# A minibinder against a Nonomuraea peptidase inhibitor of family I36

The binder covers an exposed strand edge and the neighbouring loops of its target, a family I36 peptidase inhibitor from Nonomuraea. This surface offers backbone groups for strand pairing, flanked by charged, aromatic and small nonpolar side chains.

Target sequence: MKRMLISTSVAITAAAVALFSTSLPAAAKASSWNECGYRNVCTYYSANGGGRPARKSEGNLGRHSGVRSIFNNGSPGGWDHIKLTYEYRAGGEVHRAVRCIHQGEKKNIVVPGGGPVEVISAIWVSPWTAPCNG

Starting binder, 92 residues: NSEAQVKRLEKLIEKLKATRGSPNAKLTAKYGDYTIILKNNADDPSQAPFTVVVKDGKSSYVYPGDSDAELLSSLLSVEEKFGVKLDASDFQ

All structures and binding outcomes described here are computed, with none measured.

At the start, the binder's fourth strand pairs with the target edge: Ser60 makes backbone hydrogen bonds with target Arg96, and Val62 with target Arg96 and Val98. Salt bridges lie on either side, from binder Lys55 to target Glu93, from binder Asp66 to target Arg99 and Lys107, and from binder Glu70 to target Arg99.

## Step 1. S59T and V62H

S59T with V62H leaves the binder's predicted hold on the target far looser than that of the starting design. Ser59, in a binder loop, has no steady contact, whereas Val62 packs against target His95 and Ala97 in the middle of the paired strand. The variant cannot be placed reliably, so disruption at position 62 is only an inference. Neither change is kept.

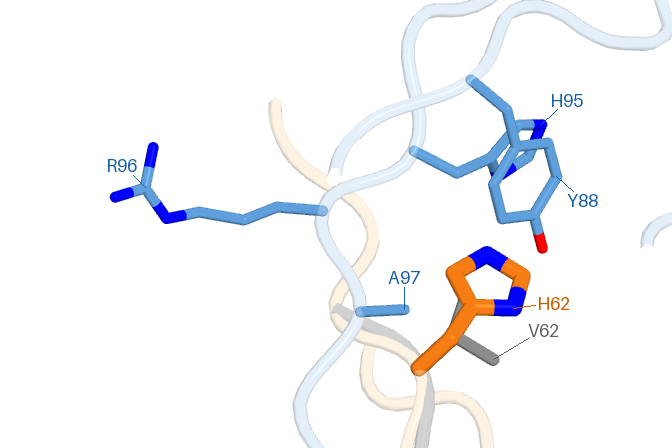
V62H laid onto the earlier design's pose, with the old side chain gray, the new one orange, and target Tyr88, His95, Arg96 and Ala97 blue. Only one of the repeated predictions is pictured each time, with dashes for its possible hydrogen bonds; the text follows the consensus of the predictions, so the two can differ.

## Step 2. S46Q and P64V

With S46Q and P64V, predicted binding goes up. Binder loop position 46 only grazes the target before and after. On the fourth strand, Val64 keeps the proline's packing against target Arg99 and adds a backbone hydrogen bond with target Val98, plausibly because valine has the backbone NH that proline lacks. Binder Glu70 loses both its salt bridge to target Arg99 and its closeness to the like-charged target Glu105. Both changes carry forward.

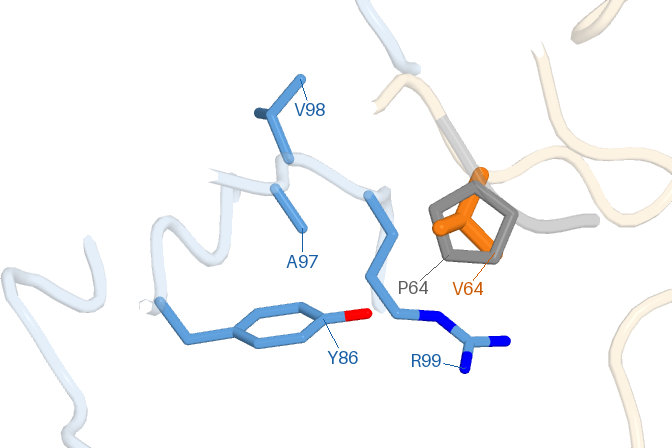
P64V beside target Tyr86, Ala97, Val98 and Arg99.

## Step 3. S60T, D66W and E70R

S60T, D66W and E70R render the binder far less potent in modelled binding than the best design so far. Beforehand, Ser60 hydrogen-bonds to target His95, loop residue Asp66 pairs with target Arg99, and Glu70 on the second helix hydrogen-bonds to target His102. No dependable arrangement emerges afterwards. Removing two acids and adding a base may suit the region around Arg99 poorly. All three changes are dropped.

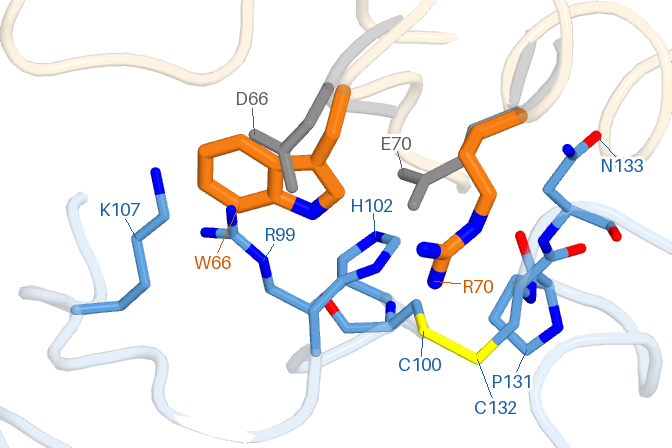
E70R and D66W laid onto the earlier pose, near target Arg99, His102, Lys107 and Cys132.

## Step 4. S60F, V62N and E70D

Together, S60F, V62N and E70D greatly weaken predicted affinity and are set aside. Phenylalanine lacks the hydroxyl that Ser60 offers target His95, asparagine puts a polar amide where Val62 meets target Ala97, and aspartate shortens the reach toward target His102. Any of these could matter, but the variant's placement is too uncertain to show which.

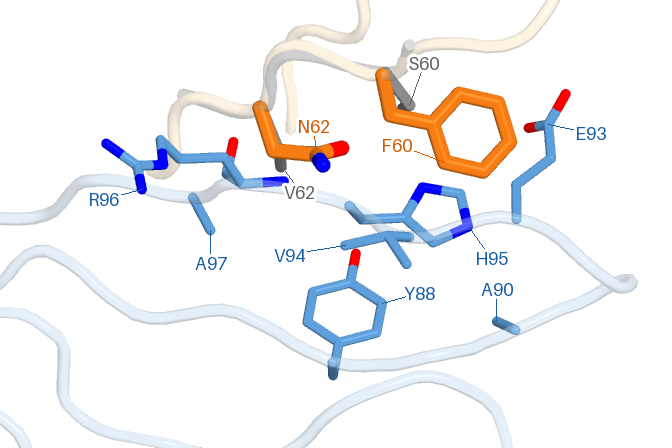
V62N and S60F superimposed on the earlier pose, with target Tyr88, Glu93, His95 and Ala97.

## Step 5. V62A, A69L and E70L

The variant with V62A, A69L and E70L is expected to bind far less tightly than the best design so far. It trims the side chain resting on target Ala97, enlarges the helix residue against target Asn133, and removes the carboxylate that bonds to target His102. No trustworthy complex results, and the three effects cannot be separated. None is retained.

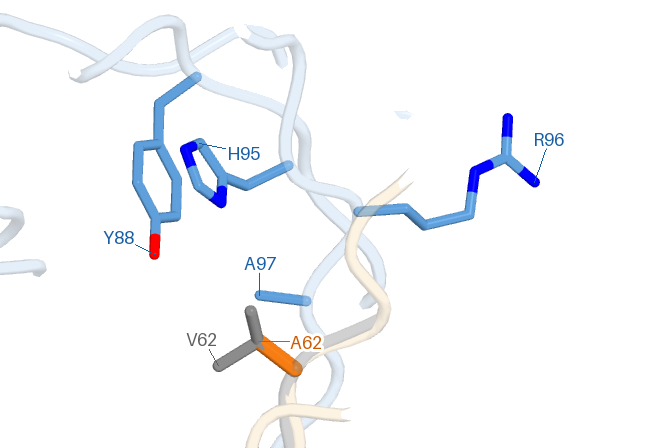
V62A laid onto the earlier pose, facing target Tyr88, His95, Arg96 and Ala97.

## Step 6. V62H and V64L

V62H with V64L leaves the computed grip far looser than in the best design so far. Both binder valines make backbone bonds with target Val98, and their side chains lie against target Ala97 and Arg99 respectively. Enlarging both may disturb the pairing, although the new contacts cannot be established and neither change is tested alone here. The valines stay.

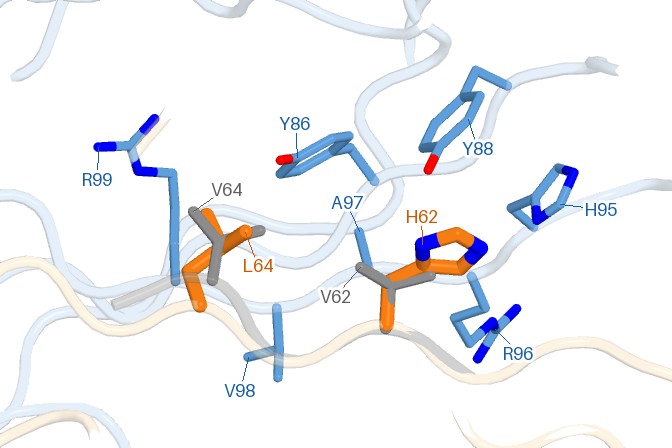
V62H and V64L overlaid on the earlier pose, along target His95 to Arg99, with Tyr86 and Tyr88.

## Step 7. Q46N, S60V and V62M

Predicted binding falls steeply with Q46N, S60V and V62M, and the set is discarded. Binder Gln46 only brushes target Val110, so the strand changes are the likelier cause. Valine cannot reproduce the side-chain hydrogen bond from Ser60 to target His95, and methionine puts a long, flexible chain over target Ala97. There is no reliable bound structure to confirm this reading.

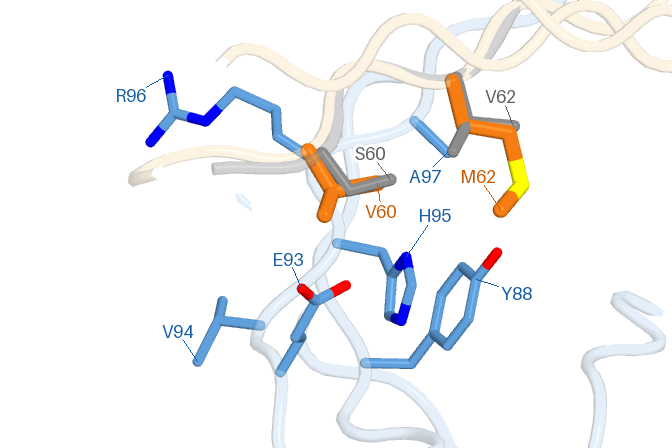
V62M and S60V laid onto the earlier pose, beside target Tyr88 and Glu93 to Ala97.

## Step 8. V62H

V62H alone makes for a far less potent binder in the prediction. His62 keeps the backbone bonds with target Arg96 and Val98 and the packing on Ala97. It even adds a hydrogen bond to target His95 and packing against His95 and Arg96, while binder Lys55 loses its salt bridge with target Glu93.

The local contacts do not explain so large a loss. One possibility is that valine, which is branched at its beta carbon and favors strands, holds this segment in a better shape for pairing. This change could also account for steps 1 and 6. Val62 remains.

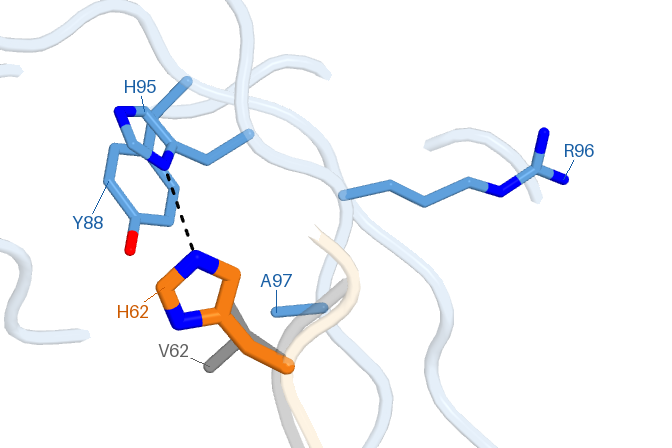
V62H among target Tyr88, His95, Arg96 and Ala97.

## Step 9. S59T, S60N and V64L

The combination of S59T, S60N and V64L improves predicted affinity. Asn60 keeps the serine's contacts with target His95 and Arg96, and adds a hydrogen bond to target Glu93 and a backbone bond with target Val94. Leu64 preserves the valine's contacts while reaching target Tyr86. Thr59 now lightly touches target Val94 and Arg96, and binder Tyr61 gains packing against that arginine.

Longer strand pairing and wider packing probably contribute, though no single change can take the credit. All three enter the best design so far.

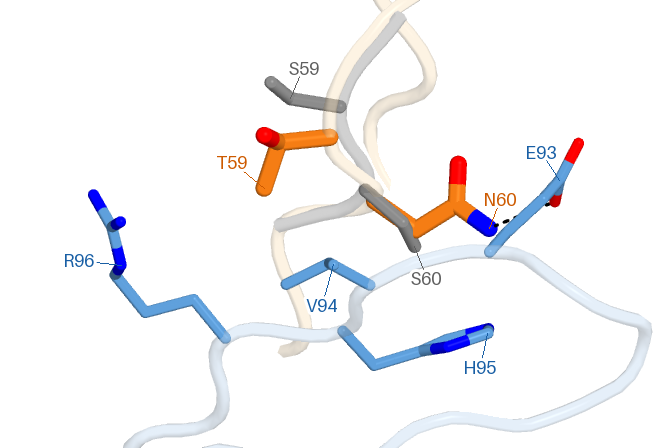
S60N and S59T alongside target Glu93, Val94, His95 and Arg96.

## Step 10. V62K and L64F

The V62K and L64F variant is predicted to bind much less tightly than the best design so far. Lys62 retains the valine's contacts and adds a hydrogen bond to target Tyr88. Phe64 still lies against target Arg99, but loses the leucine's packing on Tyr86 and backbone bond with Val98. The bridge from binder Lys55 to target Glu93 also goes. These losses seem to outweigh the gains, which include binder Ser73 meeting target Pro131. Neither change is adopted.

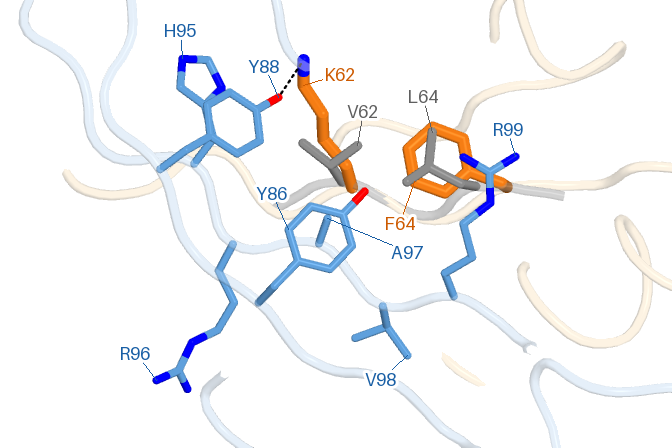
V62K and L64F with target Tyr86, Tyr88 and His95 to Arg99.

## Step 11. Q46L and D66E

Q46L and D66E leave the modelled hold much looser, and both are dropped. Binder position 46 still just grazes target Val110. Glu66 keeps the salt bridge with target Arg99 and escapes the like charge of target Glu105. However, binder Leu64 loses its backbone bond with target Val98, and binder Ala69 shifts its packing from target Asn133 to Gly134. The longer acid may maintain its bridge at the cost of displacing the nearby backbone.

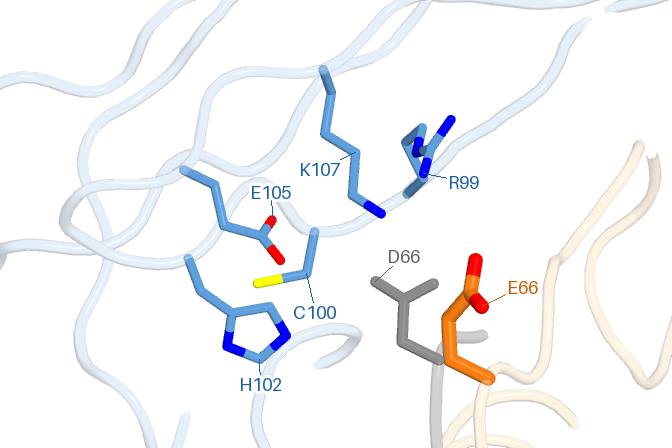
D66E near target Arg99, His102, Glu105 and Lys107.

## Step 12. A48T, Y61F and L64M

With A48T, Y61F and L64M, computed binding drops sharply. Binder loop position 48 stays in marginal contact with target Arg99. Phe61 only skims target Arg96, where the tyrosine packs against it, and Met64 keeps its backbone bond but loses packing with target Tyr86 and Arg99. Thinner side-chain contact along the strand is a reasonable explanation. The best design so far stands.

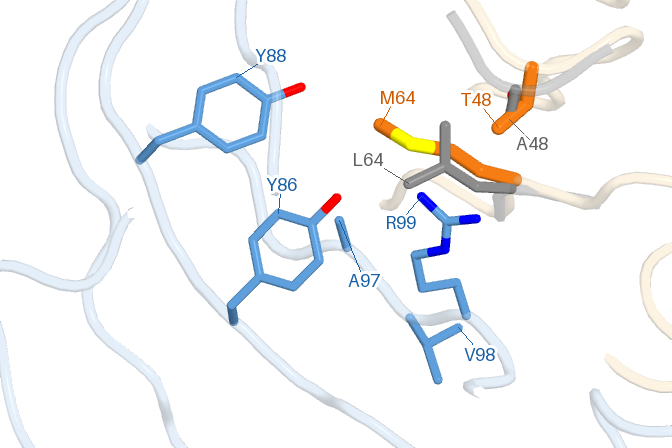
L64M and A48T beside target Tyr86, Tyr88, Val98 and Arg99.

## Step 13. N60L, V62E and A69G

N60L, V62E and A69G are predicted to render the binder far less potent, with no well-defined bound position. Leucine cannot make the side-chain hydrogen bonds from Asn60 to target Glu93 and His95. Glutamate brings a charge to the valine's site over target His95 and Ala97, and glycine removes the methyl group touching target Asn133. Their separate effects are unresolved here, and the combination is rejected.

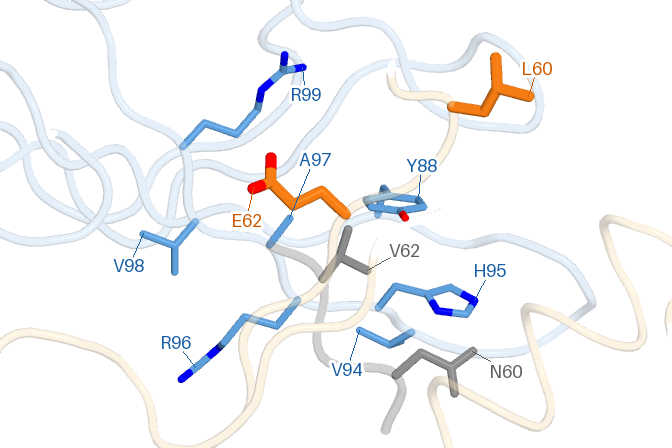
V62E and N60L with target Tyr88 and Val94 to Arg99.

## Step 14. V62Y and A69V

Pairing V62Y with A69V severely weakens computed affinity. Both add bulk where the binder already fits closely, at target His95 and Ala97 for position 62 and at target Asn133 for position 69. Crowding is plausible, but the variant has no credible placement in which to check it. Neither change carries forward.

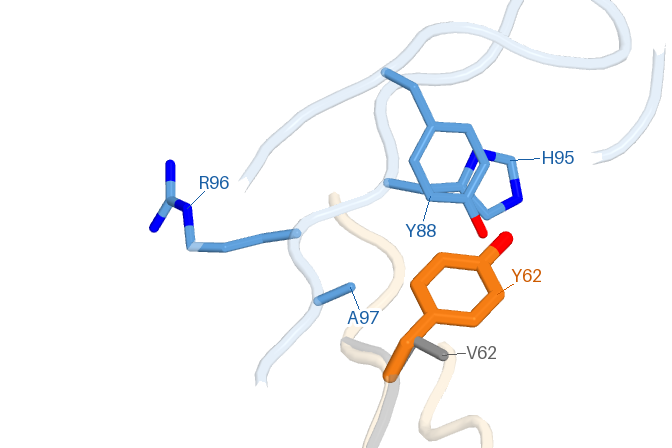
V62Y laid onto the earlier pose, next to target Tyr88, His95, Arg96 and Ala97.

## Step 15. V62A

The V62A variant is expected to bind far more weakly than the best design so far, and is not kept. Alanine could in principle make the same backbone bonds, yet no convincing complex forms. It offers less surface to target His95 and Ala97 and favors strands less than valine does. Taken with step 8, this suggests that the site needs a particular shape, since smaller and larger side chains both fare badly.

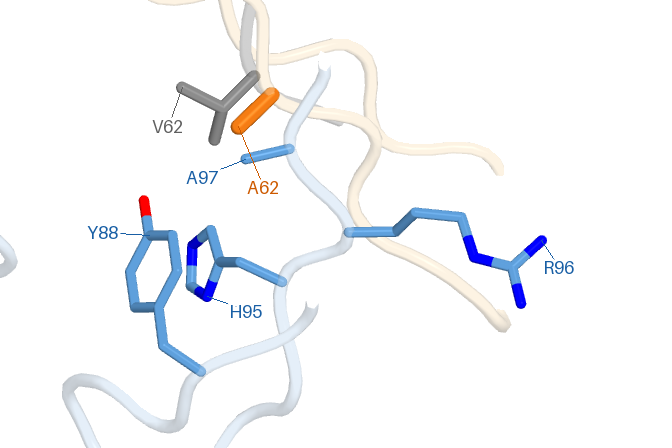
V62A opposite target Tyr88, His95, Arg96 and Ala97.

## Step 16. A69G

A69G leaves the predicted hold tighter than in the best design so far, and is adopted. This residue on the second helix keeps its backbone hydrogen bond to target Asn133 and gives up its packing there. The contacts do not explain the gain, though losing the methyl group may let the helix settle more comfortably against the target loop. The loss in step 13 therefore probably comes from the accompanying strand changes.

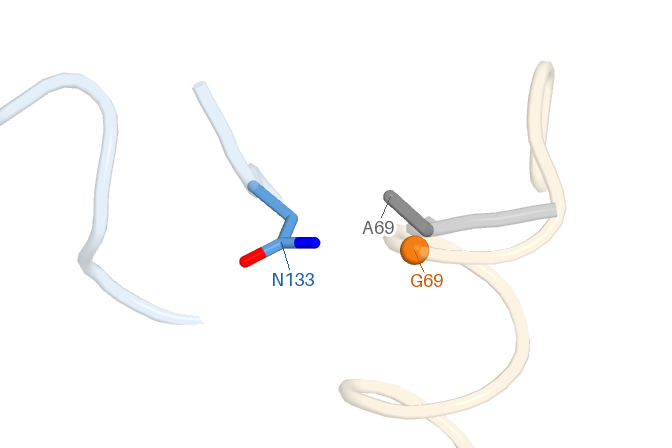
A69G next to target Asn133.

## Step 17. T59I, N60H and V62K

Modelled binding goes far down with T59I, N60H and V62K. Binder Thr59 has only glancing contacts, but Asn60 hydrogen-bonds to target Glu93, and both it and Val62 pair with the target backbone and lie against His95. A ring and a long charged chain may fit poorly around that histidine, although the new arrangement is too uncertain to inspect. All three changes are left behind.

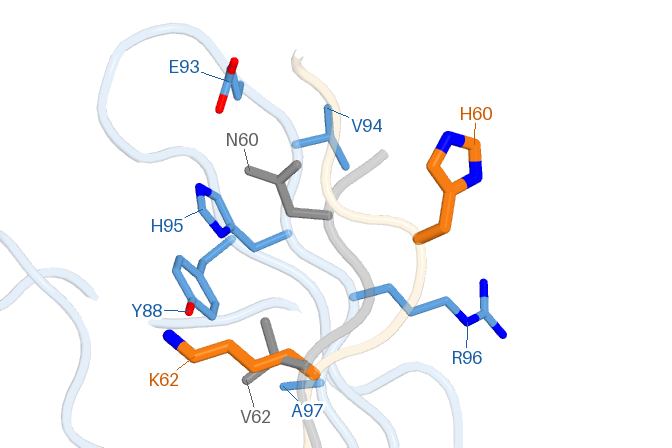
V62K and N60H overlaid on the earlier pose, by target Tyr88, Glu93, His95 and Ala97.

## Step 18. G69N, S74I and S77Q

G69N, S74I and S77Q, all on the second helix, render the binder less potent in predicted binding. Asn69 keeps the backbone bond to target Asn133 and adds packing there, Ile74 turns a light touch on target Pro131 into packing, and Gln77 remains peripheral near target Ala130. Binder Ser73 gains a hydrogen bond to target Asn133, but binder Lys55 loses its bridge to target Glu93. Extra bulk on the helix may shift the binder at the other end of the interface. The changes are not kept.

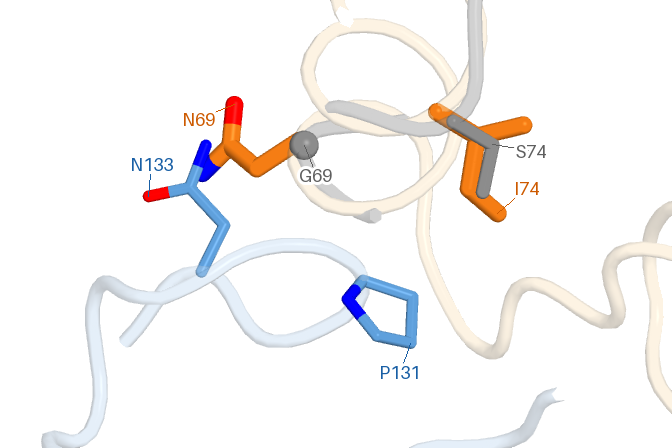
G69N and S74I beside target Pro131 and Asn133.

## The resulting design and what the target wants

The best design overall comes from step 16 and carries S46Q, S59T, S60N, P64L and A69G relative to the start. It is predicted to bind far better than the starting design, and its interface is modelled with confidence.

Final sequence: NSEAQVKRLEKLIEKLKATRGSPNAKLTAKYGDYTIILKNNADDPQQAPFTVVVKDGKTNYVYLGDSDGELLSSLLSVEEKFGVKLDASDFQ

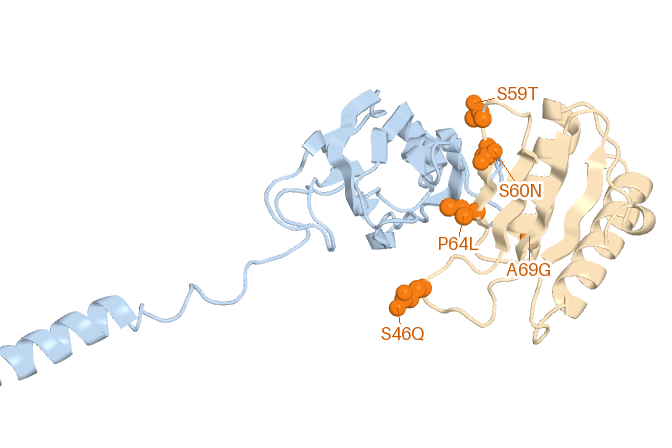
The whole final complex, with the target pale blue, the binder pale orange, and the side chains that differ from the start as orange spheres.

The predictions favor a binder strand whose positions 60, 62 and 64 pair with the backbone of target Val94, Arg96 and Val98. The clearest preference is for compact, nonpolar, beta-branched valine at 62, over target His95 and Ala97. Every variant replacing it fares far worse, although only histidine and alanine are tested alone. Evidence from combined changes supports a small hydrogen-bonding amide, asparagine, at 60 near target Glu93, tyrosine at 61 against target Arg96, and aliphatic leucine at 64 against target Arg99. Binder Tyr63 adds packing on target Val98.

Around the strand, the favored design pairs binder Lys55 with target Glu93 and binder Asp66 with target Arg99, while binder Glu70 hydrogen-bonds to target His102. Small residues suit the helix face, with Gly69 at target Asn133 and Ser73 against target Ala130 and Pro131.

The predictions argue against replacing Val62 and, less directly, against proline, phenylalanine or methionine at 64, altered acids at 66 and 70, and added bulk on the helix. New side-chain contacts bring no predicted gain in variants that also lose a backbone bond in the paired strand or the Lys55 salt bridge.